Student: The target is a helix-turn-helix type 11 domain-containing protein from Mesorhizobium: MPGLREAKTFEVLTALGDHEVTTAQKLAARVKVSERTIYRYIRDLRSAGAPILSEAGLGYQLRKRGSSNG

The starting nanobody, numbered sequentially along its chain, is: QVQLQESGGGLVQAGGSLKLSCTASGLSIEYINIGWFRQIARKKREFVASIRAADGSTNYLDSVKGRFIISRDDAKNTLYLQMNSLKPEDTAVYYCAAALPYISLPYSENNGYWGQGTQVTVSS

Tutor: Every structure and outcome here is a computed prediction, untested by experiment.

Student: In the binder's CDR1, Gly26 makes a backbone hydrogen bond to target Thr14. Tyr31 rests against target His19, Pro51 and Leu62 and hydrogen-bonds to the Arg63 backbone. Is G26N with Y31E bad news for predicted binding?

Tutor: Yes, it suffers badly, and no reliable pose emerges. Replacing a ring with a charge beside proline and leucine is plausibly costly, though either mutation could be responsible.

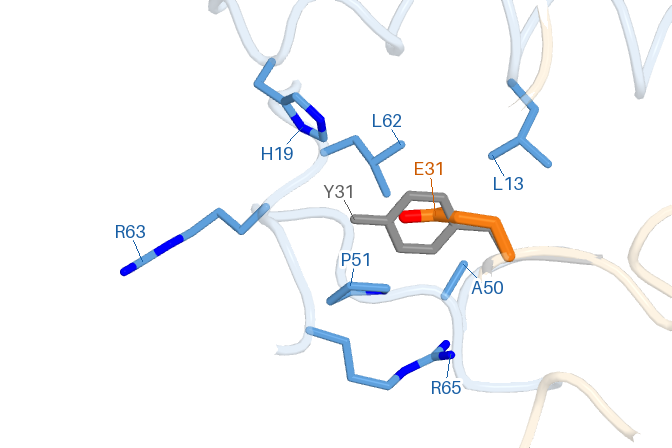
Y31E laid onto the earlier pose near target His19, Pro51 and Leu62, with the old side chain gray, the new one orange and target residues blue. Here and below, any dashes link polar atoms that lie close in one sampled model; only those that persist from model to model count as bonds in the text.

Student: Binder Tyr113, in CDR3, lies against target Pro2 and Phe10. Judge the Y113I variant: does predicted binding drop?

Tutor: No, it holds steady. Isoleucine keeps Phe10 but loses Pro2, while binder Tyr31 gains contact with target Arg65. A ring seems dispensable here. We keep the starting design.

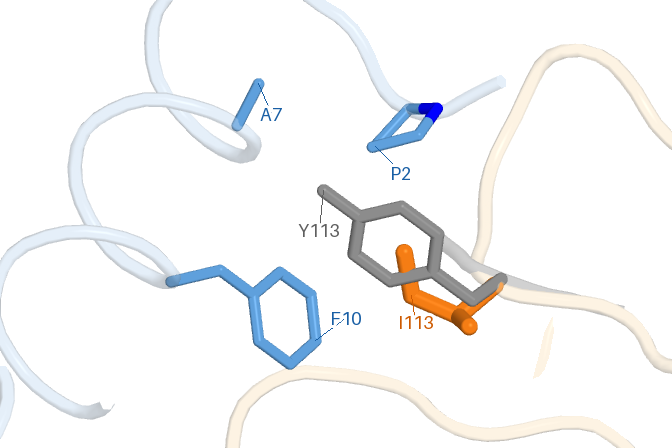
Y113I with target Pro2 and Phe10.

Student: Binder Ile103, also in CDR3, only grazes target Glu6. What is the impact of I103Y?

Tutor: Predicted binding strength decreases sharply, with no trustworthy placement. That faint contact doesn't explain it; perhaps tyrosine disturbs the loop's shape.

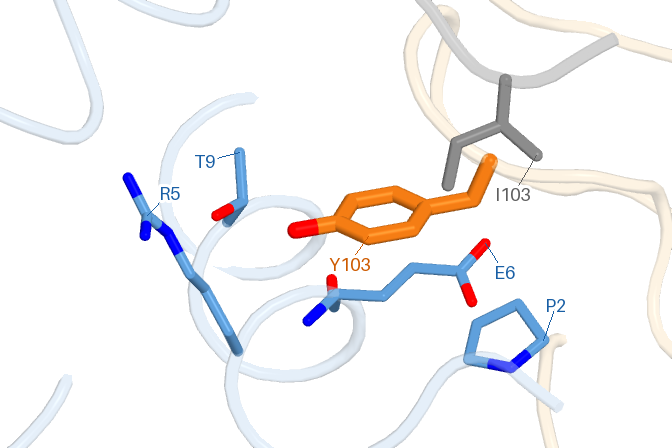
I103Y with target Arg5, Glu6 and Thr9.

Student: Binder Tyr31 still meets target His19, Pro51, Leu62 and the Arg63 backbone, and CDR2's Ala54 brushes target Ala48. Suppose Y31W and A54S were present. Would this be a poorer binder?

Tutor: No, it is predicted to be a far better one, and becomes the running best. Trp31 trades His19 for Leu13 and Arg65 and keeps the rest, while Ser54 only skims Ala48 and Arg65. The binder's hydrogen bond to target Thr14 moves from Gly26 to Ser28, and binder Glu30 gains one to target His19, though Val2 and Leu27 loosen their hold. The larger ring may fill this nonpolar patch better, but this pair alone can't assign credit.

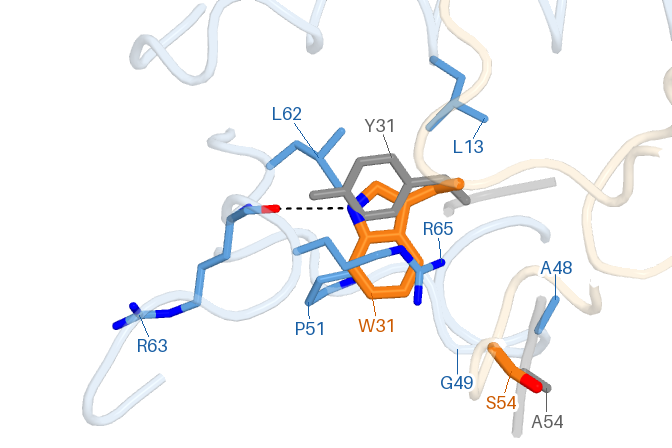
Y31W and A54S with target Leu13, Ala48, Pro51, Leu62 and Arg65.

Student: Binder Glu30 hydrogen-bonds to target His19 and Arg65, and binder Ala53's backbone also bonds to Arg65. Does E30T with A53V reduce affinity?

Tutor: Yes, it greatly reduces predicted affinity. Thr30 still holds Arg65 through its own backbone, but the bonds to His19 and the Arg65 backbone vanish. Val53 loses its bond too, as does binder Trp31 with target Arg63. The pair probably unravels the polar network along this target loop.

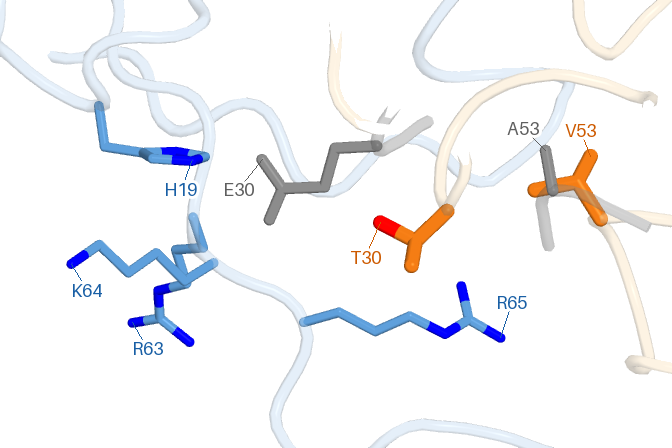
E30T and A53V with target His19, Arg63 and Arg65.

Student: Binder Ile32 in CDR1 presses against target Phe10, and Gly112 in CDR3 lightly meets target Met1, Pro2 and Phe10. Tell me whether I32W with G112W binds better or worse than the running best.

Tutor: Much worse, by prediction, with no dependable pose. Either tryptophan might overcrowd the space around Phe10.

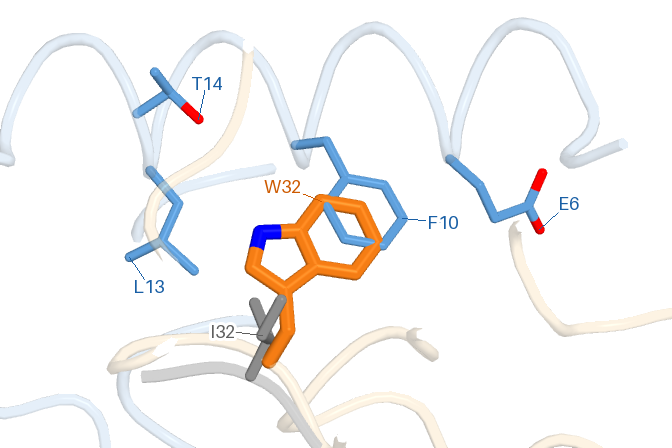
I32W laid onto the earlier pose near target Phe10 and Leu13.

Student: Next to that lightly touching Gly112, binder Tyr113 covers target Pro2 and Phe10. Is G112F with Y113L bad news?

Tutor: Yes, predicted binding suffers heavily and the placement becomes uncertain. Since isoleucine is tolerated at 113, bulk at 112 is the likelier culprit, though it isn't isolated.

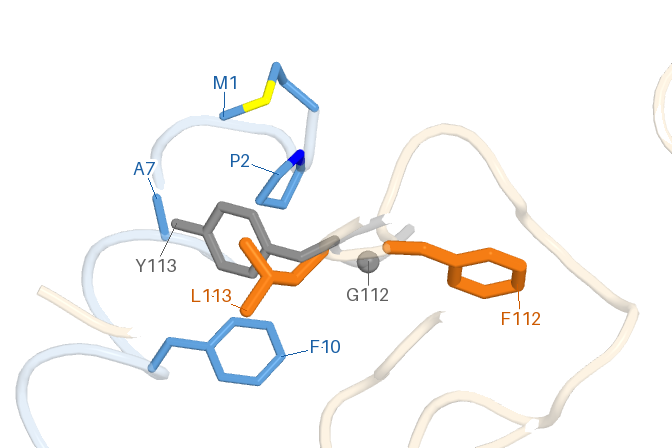
G112F and Y113L with target Met1, Pro2 and Phe10.

Student: Binder Leu27, in CDR1, now just brushes target Phe10 and Thr14. Judge L27T: does binding drop?

Tutor: Yes, it is predicted to drop steeply. Threonine grazes the same residues and Leu13. Binder Gly26 regains its hydrogen bond to target Thr14, but Ser28 loses its own, and Glu30 lets go of target His19. Leucine may help shape CDR1.

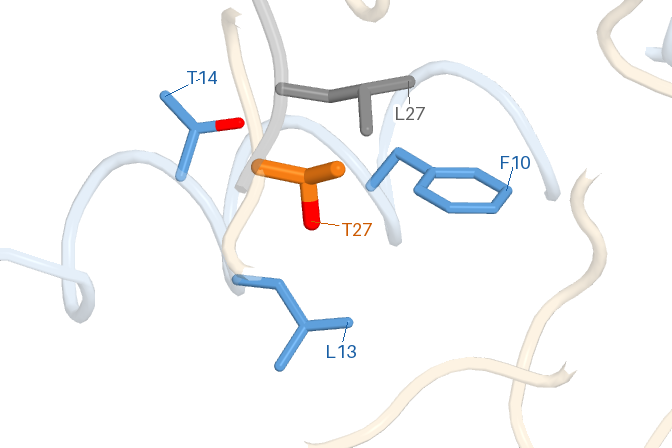
L27T with target Phe10, Leu13 and Thr14.

Student: In the binder's CDR3, Tyr102 leans on the target helix at Asp44 and Ala48, and Tyr113 on target Pro2 and Phe10. Identify the impact of Y102R with Y113F.

Tutor: Expected binding strength falls a long way, and no convincing pose remains. Arginine beside aspartate sounds attractive, but the flat ring may matter more. Y113F is the milder change, though it can't be cleared.

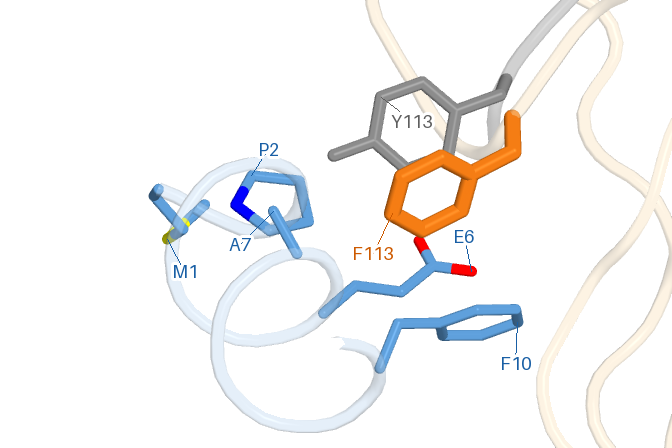
Y113F with target Pro2, Glu6 and Phe10.

Student: Binder Trp31 contacts target Leu13, Pro51, Leu62 and Arg65 and bonds to the Arg63 backbone. CDR3's Ala99 hardly reaches target Phe10. With W31D and A99F, would the binder be poorer?

Tutor: Yes, far poorer in the prediction, which finds no settled pose. Aspartate probably leaves the nonpolar patch uncovered, and phenylalanine may add crowding.

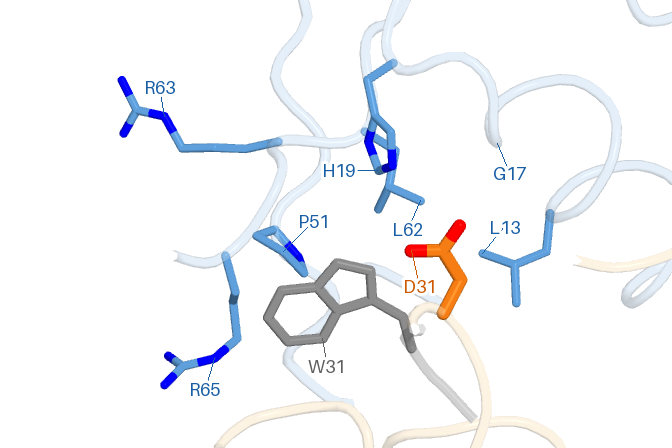
W31D with target Leu13, Pro51, Leu62 and Arg65.

Student: Binder Asn110, in CDR3, skims the target's N-terminal Met1, Pro2 and Gly3. Does N110G reduce affinity?

Tutor: Yes, predicted affinity falls sharply, leaving no credible pose. Such light contacts don't account for that; glycine may make the loop too flexible.

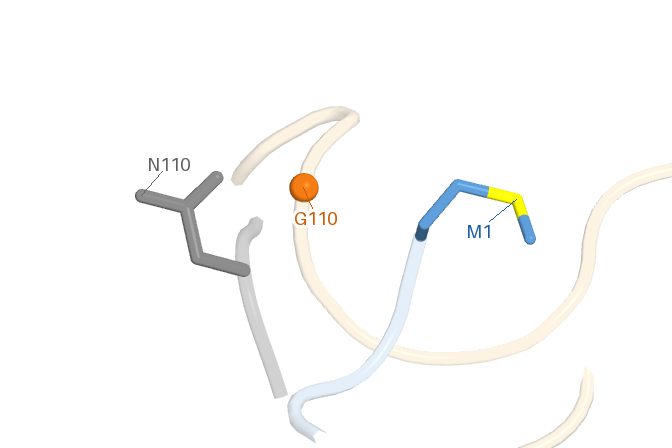
N110G with target Met1.

Student: Binder Gly26 now only grazes target Thr14. Does G26Y leave binding better or worse than the running best?

Tutor: Better, by prediction, so it is carried forward. Tyr26 also only grazes Thr14, so the contacts don't explain the gain.

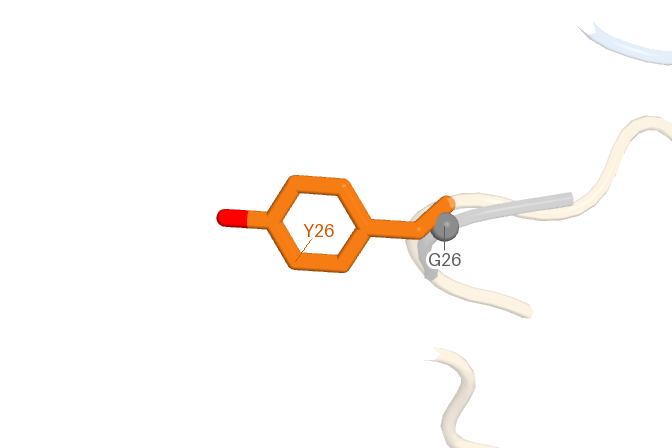
G26Y, with no target residue close enough to be drawn.

Student: Binder Asn110 and Gly112 both sit lightly against target Met1 and Pro2. Is N110D with G112A bad news?

Tutor: No, it's neutral news for predicted binding, and neither is kept. Asp110 stays peripheral, Ala112 forms a backbone-to-backbone hydrogen bond with Met1, and binder Tyr113 also meets Met1. Contacts with a possibly mobile chain end may be worth little.

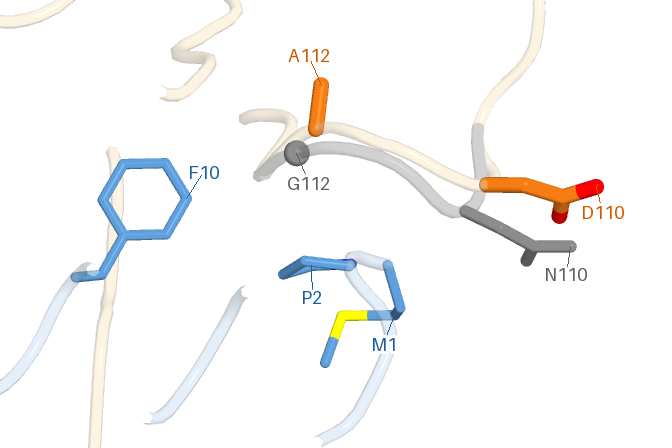
N110D and G112A with target Met1, Pro2 and Phe10.

Student: Binder Trp31 spans target Leu13, Pro51, Leu62, Arg63 and Arg65, and binder Ala53's backbone bonds to Arg65. Judge W31L with A53E: does binding drop?

Tutor: Yes, predicted binding plunges, with no reliable docking. Leucine is nonpolar but lacks tryptophan's breadth and hydrogen-bond donor. That may be the cause, though Glu53 could also contribute.

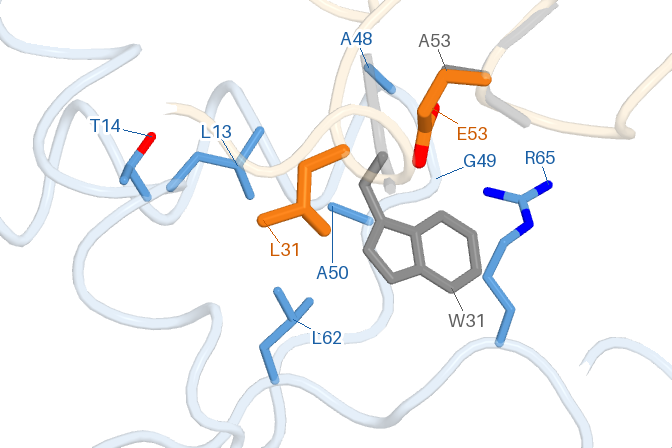
W31L and A53E laid onto the earlier pose near target Leu13, Leu62 and Arg65.

Student: Binder Ile32 rests against target Phe10, and Gly112 brushes target Met1 and Pro2. What is the impact of I32L with G112A?

Tutor: Predicted binding strength increases, making this the running best. Leu32 keeps Phe10 and reaches Leu13 on the same helix, while Ala112 touches as lightly as glycine did. Leucine's shape may suit that nonpolar face, although neither mutation is tested alone.

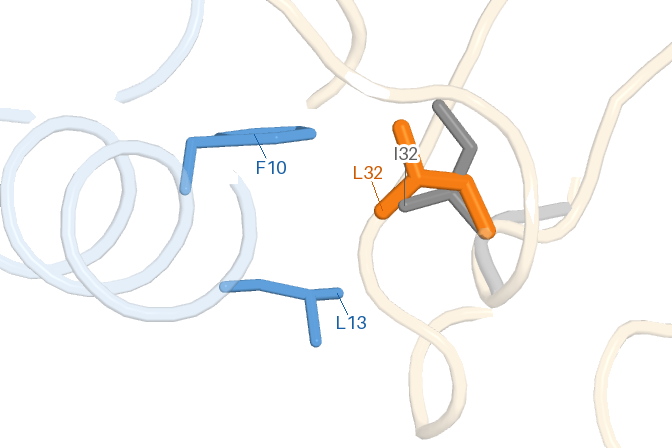
I32L with target Phe10 and Leu13.

Student: Binder Ser28, in CDR1, lies against target Thr14 and bonds to it through its own backbone. Would S28Y make a poorer binder?

Tutor: No, it is predicted to be about as good, so serine stays. Tyrosine touches Thr14 and Gly17, but the hydrogen bond goes, and binder Trp31 loses target Leu13. The gains and losses may cancel.

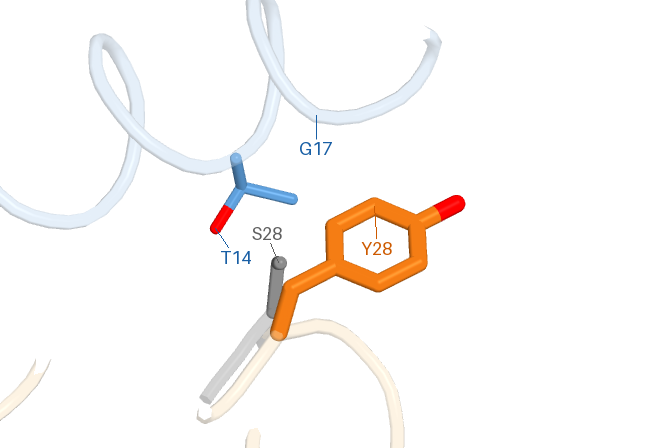
S28Y with target Thr14 and Gly17.

Student: Binder Asn110 still skims target Met1 and Pro2. Does N110H reduce affinity?

Tutor: No, it leaves predicted affinity about as is, and Asn110 stays. Histidine makes the same faint contacts. Given the aspartate and glycine variants, having a side chain here may matter more than which one.

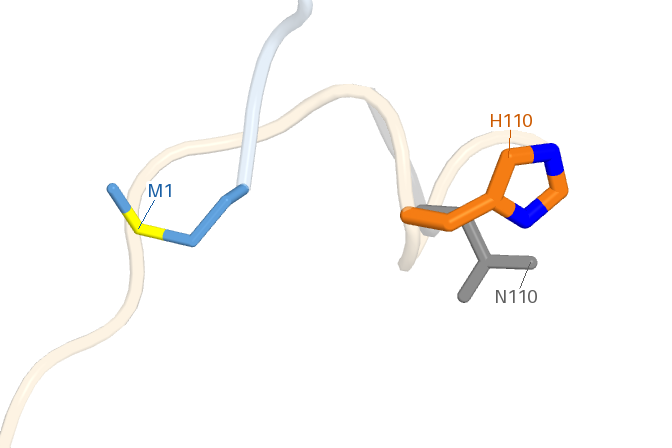
N110H with target Met1.

Student: Binder Trp31 still contacts target Leu13, Pro51, Leu62 and Arg65 and bonds to the Arg63 backbone. Is W31Y better or worse than the running best?

Tutor: Far worse, by prediction. Tyrosine keeps Pro51, Leu62 and the Arg63 bond but misses Leu13 and Arg65. Binder Ser28 and Glu30 lose their bonds to target Thr14 and His19, despite some new packing elsewhere. This single reversal shows that tryptophan matters in this design, probably by both filling the patch and positioning CDR1.

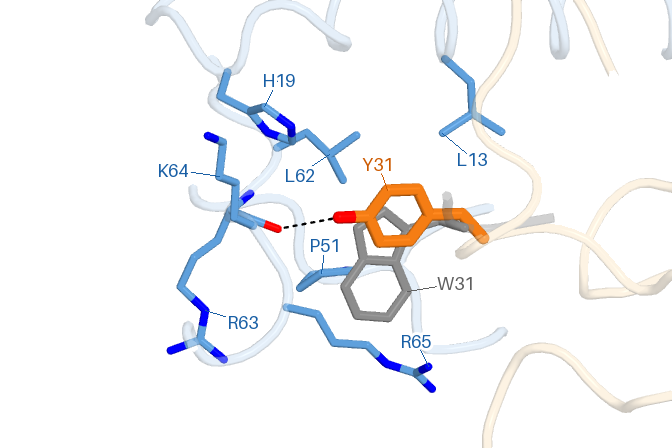
W31Y with target Leu13, Pro51, Leu62, Arg63 and Arg65.

Student: Binder Leu100, in CDR3, nestles against target Glu6, Thr9 and Phe10. Is L100M bad news?

Tutor: Yes, predicted binding suffers greatly. Methionine keeps Thr9 and Phe10 but loses Glu6. Branched leucine may fit this helix more snugly than a flexible, unbranched chain.

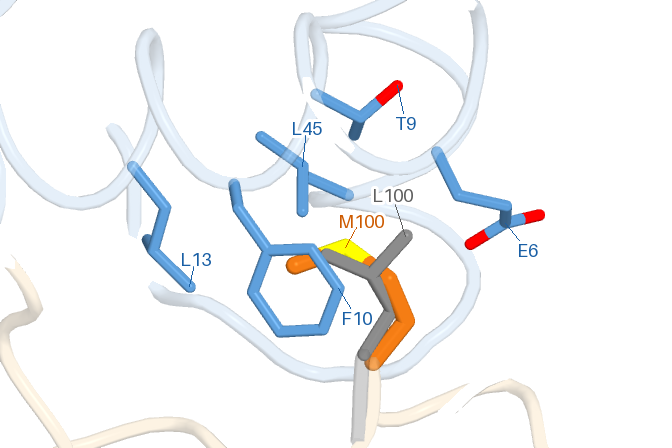
L100M with target Glu6, Thr9 and Phe10.

Student: Which design comes out best overall?

Tutor: The one carrying G26Y, Y31W, I32L, A54S and G112A, which has a confidently modelled interface and is predicted to bind far better than the start: QVQLQESGGGLVQAGGSLKLSCTASYLSIEWLNIGWFRQIARKKREFVASIRASDGSTNYLDSVKGRFIISRDDAKNTLYLQMNSLKPEDTAVYYCAAALPYISLPYSENNAYWGQGTQVTVSS

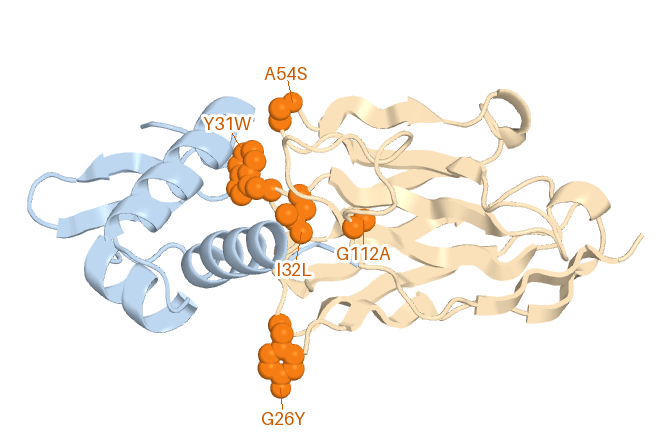
The final complex, with the target pale blue, the binder pale orange and side chains that differ from the start as orange spheres.

Student: What does this target want from a binder?

Tutor: The predictions favor nonpolar cover for the target helix bearing Phe10 and Leu13, supplied by binder leucines 27, 32 and 100, with tyrosine or isoleucine at 113. They favor tryptophan at binder position 31, bridging target Leu13, Pro51 and Leu62 while hydrogen-bonding to the Arg63 backbone. Binder Pro101 and Tyr102 cover the target helix around Ala48.

At the polar edge, they favor keeping binder Glu30 bonded to target His19 and Arg65, and a small residue at 53 whose backbone reaches Arg65, though these two only change in paired variants. Binder position 28 accepts serine or tyrosine, and tyrosine at 26 helps for unclear reasons.

They argue against smaller residues at binder position 31, threonine at 27, methionine at 100, tyrosine at 103 and glycine at 110. With less certainty, since the mutations come in pairs, they also disfavor arginine at 102 and large rings at 32, 99 or 112.